Mutating a minibinder against a TetR family regulator

A phenylalanine sits beside a tyrosine in the first helix of the target, a TetR family transcriptional regulator from Vibrionaceae. It belongs to a mostly helical site that mixes nonpolar side chains with lysines, arginines and other polar residues.

Target sequence: MNIAMIRYYFGNKAGLFEAMLRETLRPMQLQMQKLIDESNHDNFLDLMRTYYKEMAKVPKFPRLVAQVMNMPPSEVQRELLEKVFIDIAKPAQDVIFEKLIDHGVLRKDMDPKLCRISYISLMVFPFIAPPPLLALHGIELNEDFLNRLIEHNIQLMSEGFVNPTSTSKLQD

Starting binder, 81 residues in three helices: SLEDEVKELVEKLKKKIEIMEELAEEYKKYSPIFAKYIESQAEYMGDVVEEVEEMLEKGEGDLRDLREALELLRYLSQNFV

In silico complex, binder last:
Amino acid sequence: MNIAMIRYYFGNKAGLFEAMLRETLRPMQLQMQKLIDESNHDNFLDLMRTYYKEMAKVPKFPRLVAQVMNMPPSEVQRELLEKVFIDIAKPAQDVIFEKLIDHGVLRKDMDPKLCRISYISLMVFPFIAPPPLLALHGIELNEDFLNRLIEHNIQLMSEGFVNPTSTSKLQD
Amino acid sequence: SLEDEVKELVEKLKKKIEIMEELAEEYKKYSPIFAKYIESQAEYMGDVVEEVEEMLEKGEGDLRDLREALELLRYLSQNFV
């Protein structure tokens, strides 16, 4: 057996890999489309709730996605994942946070790109965090913890960490 | 030796295959297509293991064959679920 034949064999399984990605990500795709169609507070937060609910069922899936994204760009799995991501997520990435600001869901003084990366961080990192790192911080990502974490993050996004009324500007 | 390194990775990959088969069984009730993908990968890895073990048993592999096997086994050990 040689490496050329091995890569050819994986190419024959590329259809299954793509179908698996699209089907597993379909709940997020549907929620993303709903958010595009109706850019409101509930749909904005429901995208993250959907991610937590679906990924908690199959936690190896988000880890596989992260692993594939770290592969060389020439790998078949990497190319397929990027194709799927563009098809599913790119329409939302281009416009949605700007719409959320325009519709008053997000504050007018917010930068849409900074909002996007912060939102993605709160949504994705718990599922791809290295297990040894979580263990060092005394964190076990079980169902109870994930349910509490999503509600915590929703409150964090809605209200923020720092009480605006406690700033030094208000004291002066 | 190169042969010893190949044998070590074969055993590592066999353990990974077992873990993947258990995971696929667990995931069937949540995502049948992801379970099927995992099973497909485990089957492929098993085919590779069988081919490499046959090569070793028959003493047929030269240094080039062993290096190719090592590279493939390292790739599979690191890059699949």
């Amino acid at each position: 057996m040689n490496i050329a034949m091995i890569r050819y064999y994986f190419g024959n399984k590329a259809g299954l890999f793509e179908a698996m990605l699209r089907e597993t990500l379909r709940p997020m795709q549907l929620q993303m489309q709903k958010l595009i169609d109706e850019s409101n507070h509930d749909n904005f937060l429901d995208l993250m709730r959907t991610y937590y609910k679906e990924m908690a069922k199959v936690p190896k899936f988000p880890r596989l996605v992260a692993q594939v994204m770290n592969m060389p760009p020439s790998e078949v799995q990497r190319e397929l994942l990027e194709k799927v991501f563009i098809d599913i997520a790119k329409p939302a990435q281009d416009v949605i946070f700007e719409k959320l600001i325009d519709h008053g869901v997000l504050r007018k003084d917010m930068d849409p790109k900074l909002c996007r990366i912060s939102y993605i961080s709160l949504m994705v990192f718990p599922f791809i965090a290295p297990p040894p790192l979580l263990a060092l911080h005394g964190i076990e990502l079980n169902e109870d913890f994930l349910n509490r974490l999503i509600e915590h993050n929703i409150q964090l996004m809605s209200e923020g960490f720092v009480n605006p009324t406690s700033t030094s500007k208000l004291q002066d | 030796s190169l042969e010893d390194e190949v044998k070590e990775l074969v055993e590592k990959l066999k353990k990974k295959i077992e873990i993947m088969e258990e995971l696929a069984e667990e995931y069937k009730k949540y995502s049948p297509i992801f379970a099927k993908y995992i099973e497909s990968q485990a089957e492929y890895m098993g085919d590779v293991v069988e081919e490499v073990e046959e090569m070793l048993e028959k003493g047929e592999g030269d240094l080039r064959d062993l290096r190719e096997a090592l590279e493939l086994l390292r790739y599979l050990s690191q890059n699949f679920v």

All structures and effects on binding here are computed, not measured, and may be mistaken. Each trial mutates the template, meaning the best binder so far, and its mutations carry forward only if it becomes the new template.

What happens with F34V/Y37H, when binder Phe34 lies against target Met20, Val58, Lys60, Phe61 and Leu64, and binder Tyr37 touches target Leu16, Phe17, Met20 and Leu64 and hydrogen-bonds to Gln77?

The modelled interface deteriorates. Val34 reaches only target Met20, His37 only target Leu16, and the binder shifts. The smaller side chains probably leave this nonpolar patch underfilled.

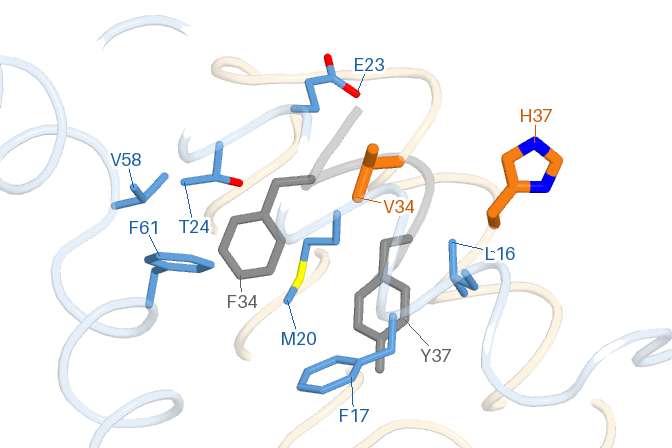
F34V/Y37H near target Leu16, Met20 and Phe61, with old side chains gray, new ones orange and target residues blue. Throughout, dashed lines are the polar contacts of just the one model drawn; the text counts only contacts that most of the models share.

How does E51N/L72F fare, where binder Glu51 touches target Met1 and binder Leu72 touches target Ile6?

It is predicted to be tolerated, and the template stays. Asn51 has no steady partner, while Phe72 covers target Met1 and Ile6, so loss and gain may cancel.

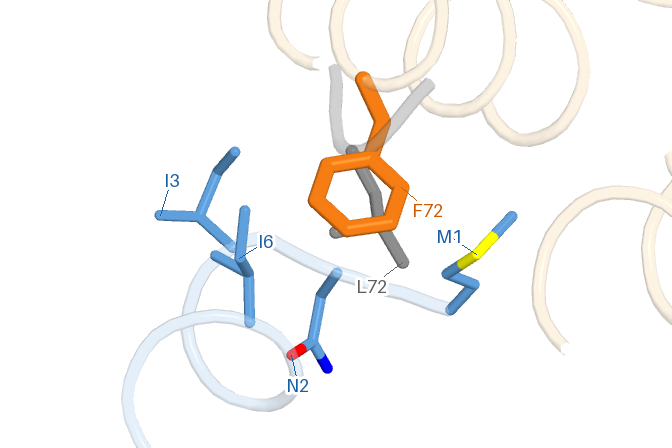
L72F beside target Met1, Asn2, Ile3 and Ile6.

Binder Ile33 rests on target Ala19, Met20 and Glu23, and binder Tyr44 on target Ile6 and Tyr9. What does I33R/Y44V do?

This pair is predicted to be damaging. Arg33 finds no lasting contact, even with the oppositely charged target Glu23, and Val44 trades target Ile6 for Phe10. Lost nonpolar packing is a plausible cause.

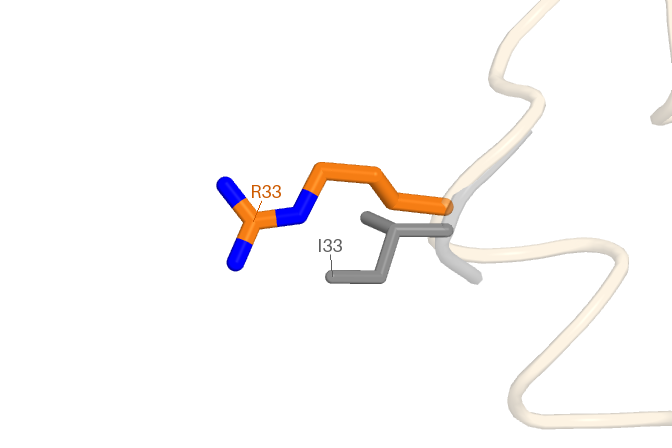
I33R, with the old binder overlaid on the new pose and no target residue near enough to draw.

What about L72Y/N79W, where binder Leu72 meets target Ile6, and binder Asn79 touches target Met71 and has a backbone hydrogen bond with Gln67?

The modelled interface improves, making this the template. Tyr72 spans target Ile3, Ile6 and Arg7 and hydrogen-bonds to Arg7 and Glu75. Trp79 keeps the backbone bond and covers target Lys60, Arg63, Leu64 and Gln67. Both rings probably bury more surface, though neither can be credited alone.

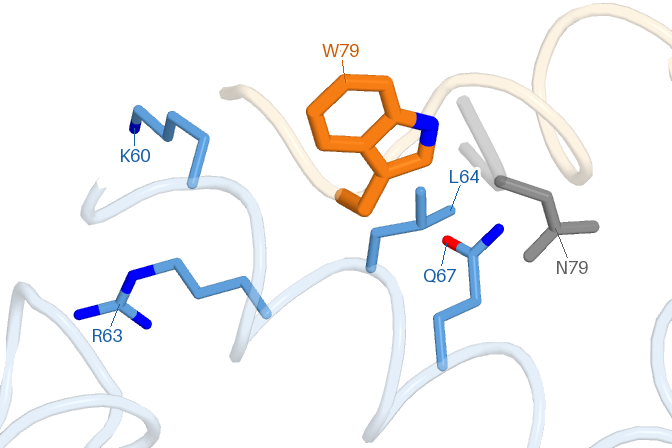
N79W near target Lys60, Arg63, Leu64 and Gln67, with the old binder overlaid on the new pose.

With binder Glu68 on target Ile3, and binder Tyr75 just grazing target Gln67, Met71 and Pro72, what follows from E68Q/Y75I?

The modelled interface holds about level, and the template is retained. Gln68 still meets target Ile3 and Ile75 skims target Gln67, suggesting that neither the charge nor the ring is essential here.

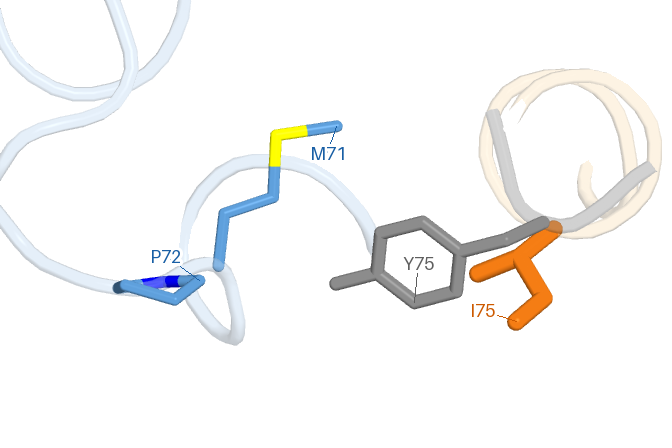
Y75I beside target Met71 and Pro72.

Binder Tyr37 contacts target Leu16, Phe17, Met20 and Gln77, while binder Leu76 lies on target Phe10 and has a backbone bond with Gln67. How does Y37L/L76N turn out?

It is predicted to be severely damaging. No reliable bound arrangement emerges, so there are no new contacts to read. Removing a ring while placing an amide by target Phe10 may weaken both nonpolar patches at once.

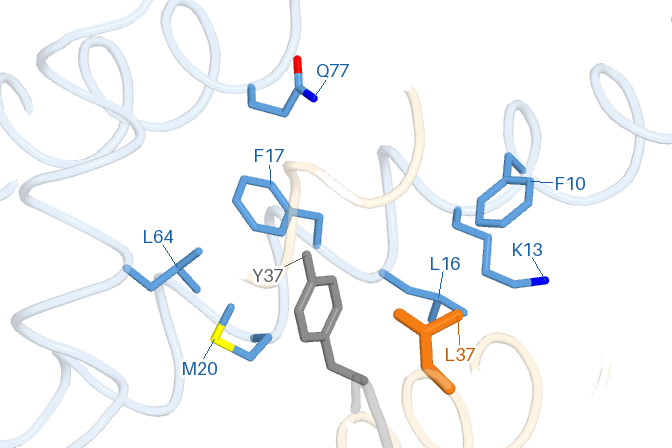
Y37L with target Leu16, Phe17, Met20, Leu64 and Gln77.

What comes of Y72R/L76S, which replaces the binder tyrosine contacting target Ile3, Ile6, Arg7 and Glu75, and the binder leucine on target Phe10?

The modelled interface deteriorates. Arg72 brings its positive charge close to target Arg7, and Ser76 keeps only the backbone bond with target Gln67. Repulsion and lost packing probably both contribute.

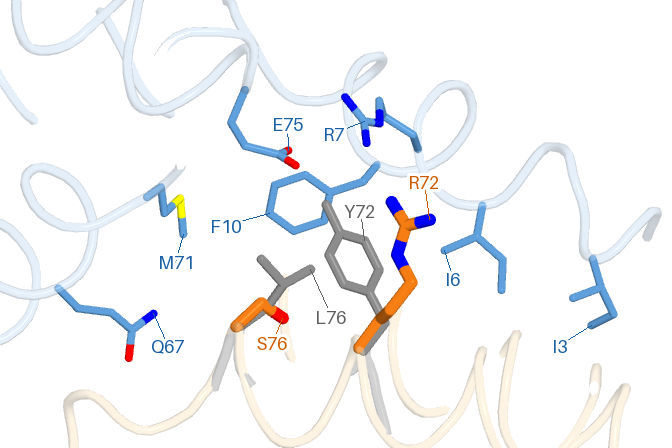
Y72R/L76S among target Ile6, Arg7, Phe10, Gln67 and Glu75.

Binder Ser40 hardly reaches target Leu16, whereas binder Trp79 covers target Lys60, Arg63, Leu64 and Gln67. What is the effect of S40D/W79P?

The pair is predicted to be advantageous and enters the template. Asp40 forms a salt bridge with target Lys13 and touches Leu16. Pro79 retains target Arg63, Leu64 and Gln67, and binder Phe80 joins it on Leu64. The charge pairing may explain the gain, with proline apparently supplying enough packing.

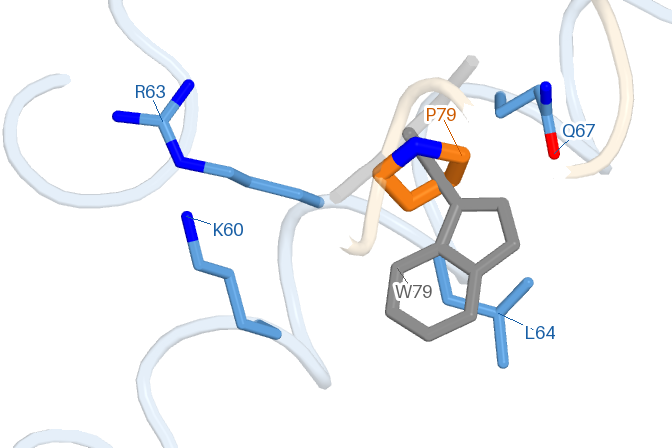
W79P against target Lys60, Arg63, Leu64 and Gln67.

Where does E51I/P79T lead, given binder Glu51 on target Met1 and binder Pro79 on target Arg63, Leu64 and Gln67?

Here the modelled interface deteriorates. Ile51 keeps target Met1, and Thr79 adds hydrogen bonds with target Lys60 and Gln67, but binder Ile33, Tyr37 and Tyr75 each lose some packing. The new bonds may not repay that loss.

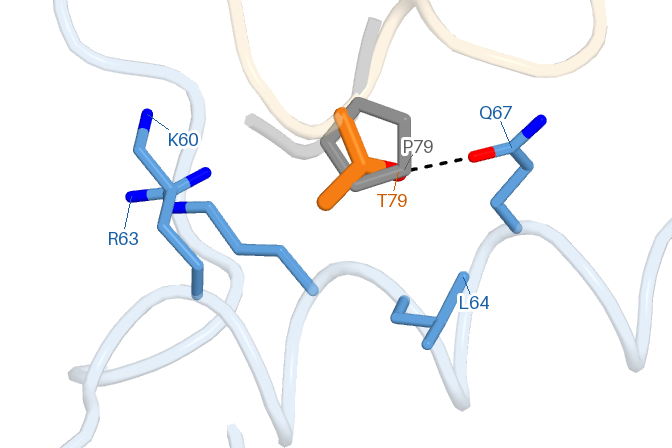
P79T beside target Lys60, Arg63, Leu64 and Gln67.

Binder Ile33 now touches target Leu16, Ala19, Met20 and Glu23, and binder Tyr44 touches target Ile6, Tyr9 and Phe10. How does I33L/Y44K compare?

The combination is predicted to be damaging. Leu33 lets go of target Leu16, while Lys44 leaves target Ile6 and lies against Lys13. Altered branching and neighbouring positive charges are both possible causes.

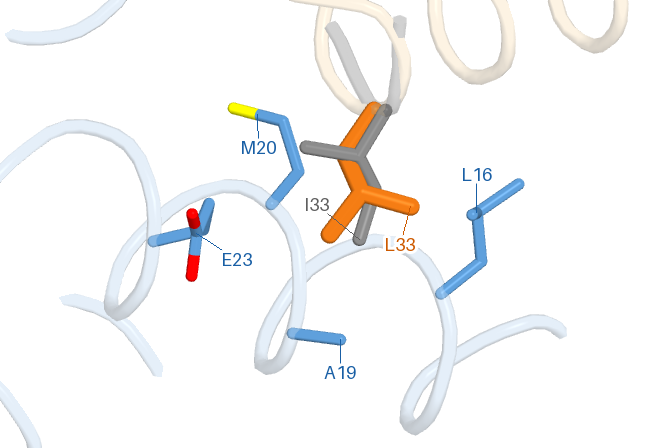
I33L near target Leu16, Ala19, Met20 and Glu23.

What does L23V/Y72Q do, when binder Leu23 meets target Lys60 and binder Tyr72 lies across target Ile3, Ile6, Arg7 and Phe10?

The modelled interface deteriorates sharply. Val23 preserves its contact, but Gln72 only brushes target Met5 and Ile6. Loss of the ring is the likelier cause, although the trial does not isolate it.

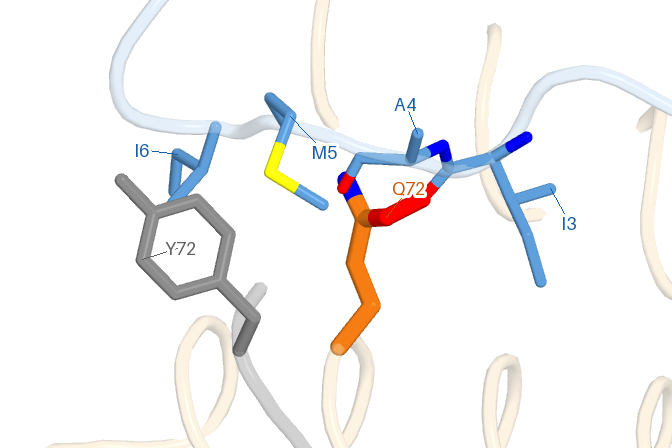
Y72Q near target Ile3, Ala4, Met5 and Ile6, with the old binder overlaid on the new pose.

And V48L/L66F, where binder Val48 rests on target Met1 and binder Leu66 scarcely reaches it?

This is predicted to be tolerated, without displacing the template. Leu48 adds target Ile6 and Phe66 remains peripheral. Binder Tyr44 loses target Phe10, perhaps offsetting the extra packing.

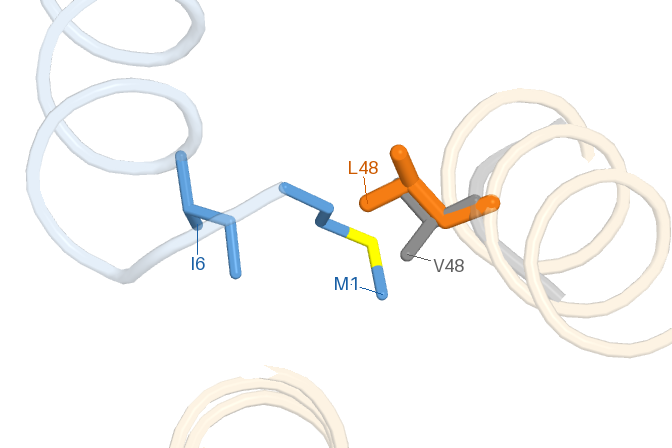
V48L beside target Met1 and Ile6.

Binder Lys16 has no steady target partner, and binder Leu66 only grazes target Met1. What happens with K16R/L66I?

The pair is predicted to be advantageous and joins the template. Arg16 still makes no lasting contact and Ile66 remains marginal, so their own contacts do not explain the result. Elsewhere, hydrogen bonds involving backbone atoms link binder Asp40 to target Tyr9 and binder Tyr44 to target Met5, while some packing is lost.

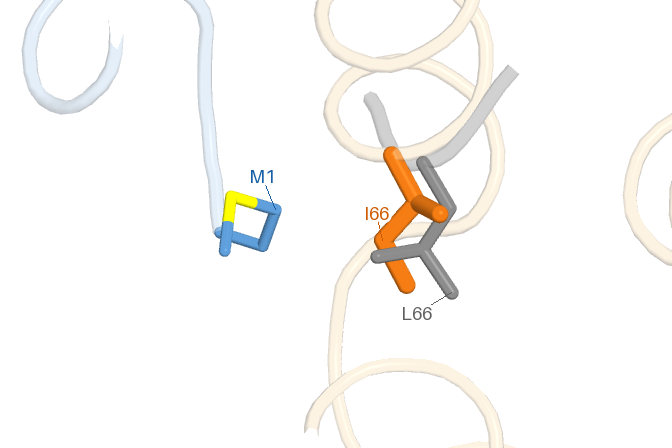
L66I near target Met1.

How does Y30Q/D40W fare, with binder Tyr30 on target Lys57, and binder Asp40 salt-bridged to target Lys13 and backbone-bonded to Tyr9?

The modelled interface comes out about even, and the template stands. Gln30 keeps target Lys57, and Trp40 spreads over target Tyr9, Phe10, Lys13 and Leu16. Broad packing may compensate for the missing salt bridge.

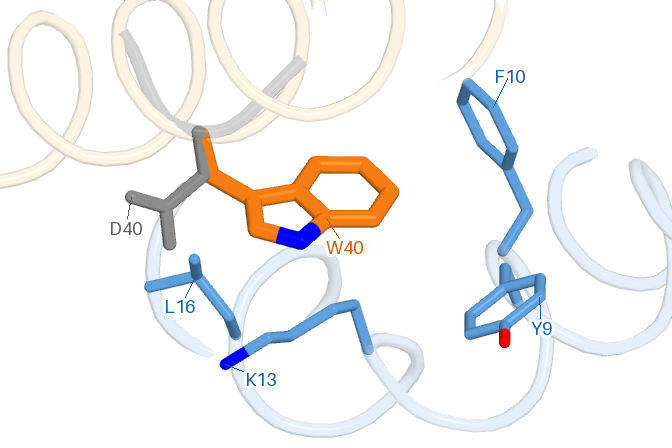
D40W among target Tyr9, Phe10, Lys13 and Leu16.

Binder Phe34 sits among target Met20, Val58, Lys60, Phe61 and Leu64, and binder Glu68 touches target Ile3. What results from F34W/E68N?

These mutations are predicted to be damaging. Asn68 keeps its contact, and Trp34 keeps all but target Lys60. The contacts explain little, but since valine also appears in a losing trial, this patch may suit phenylalanine's size.

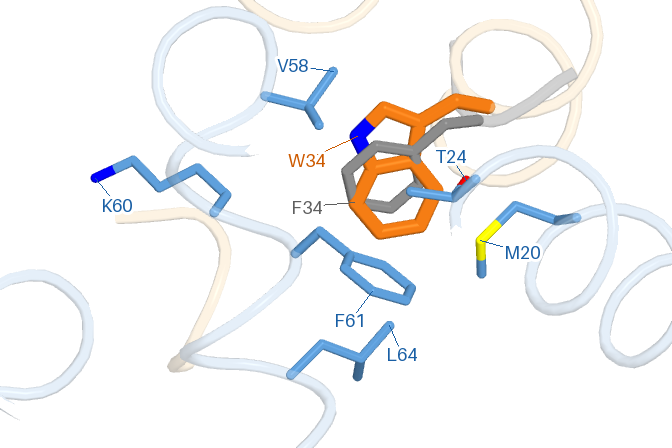
F34W among target Met20, Val58, Lys60, Phe61 and Leu64.

The best design overall is the template carrying K16R/S40D/L66I/L72Y/N79P. Its interface is confidently modelled and predicted to be far better than the starting one.

Final sequence: SLEDEVKELVEKLKKRIEIMEELAEEYKKYSPIFAKYIEDQAEYMGDVVEEVEEMLEKGEGDLRDIREALEYLRYLSQPFV

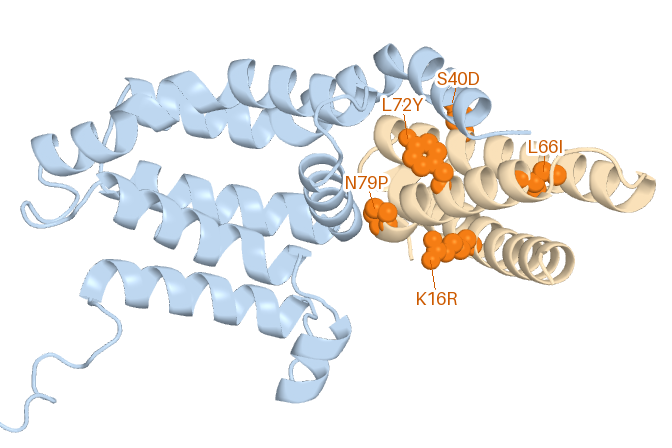
The final complex, with the target pale blue, the binder pale orange and side chains that differ from the start as orange spheres.

What does this target want from a binder?

Every trial pairs its mutations, so preferences at single positions are inferences. On the binder's second helix, the predictions favor Ile33, Phe34 and Tyr37 over the nonpolar patch around target Leu16, Met20 and Phe61, and Tyr44 against target Ile6 and Tyr9. Binder position 40 suits an aspartate facing target Lys13, with tryptophan a possible alternative.

On the binder's third helix, they favor tyrosine at 72 against target Ile3, Ile6 and Arg7, leucine at 76 on target Phe10, and a nonpolar residue such as proline at 79 by target Arg63 and Leu64. Binder Arg16 and Ile66 are favored together for unclear reasons, while positions 30, 48 and 75 appear more permissive.

The predictions disfavor resizing binder Phe34, shrinking binder Tyr37, exchanging the packing at 33, 72, 76 or 79 for charged or small polar side chains, and placing positive charge beside target Arg7 or Lys13.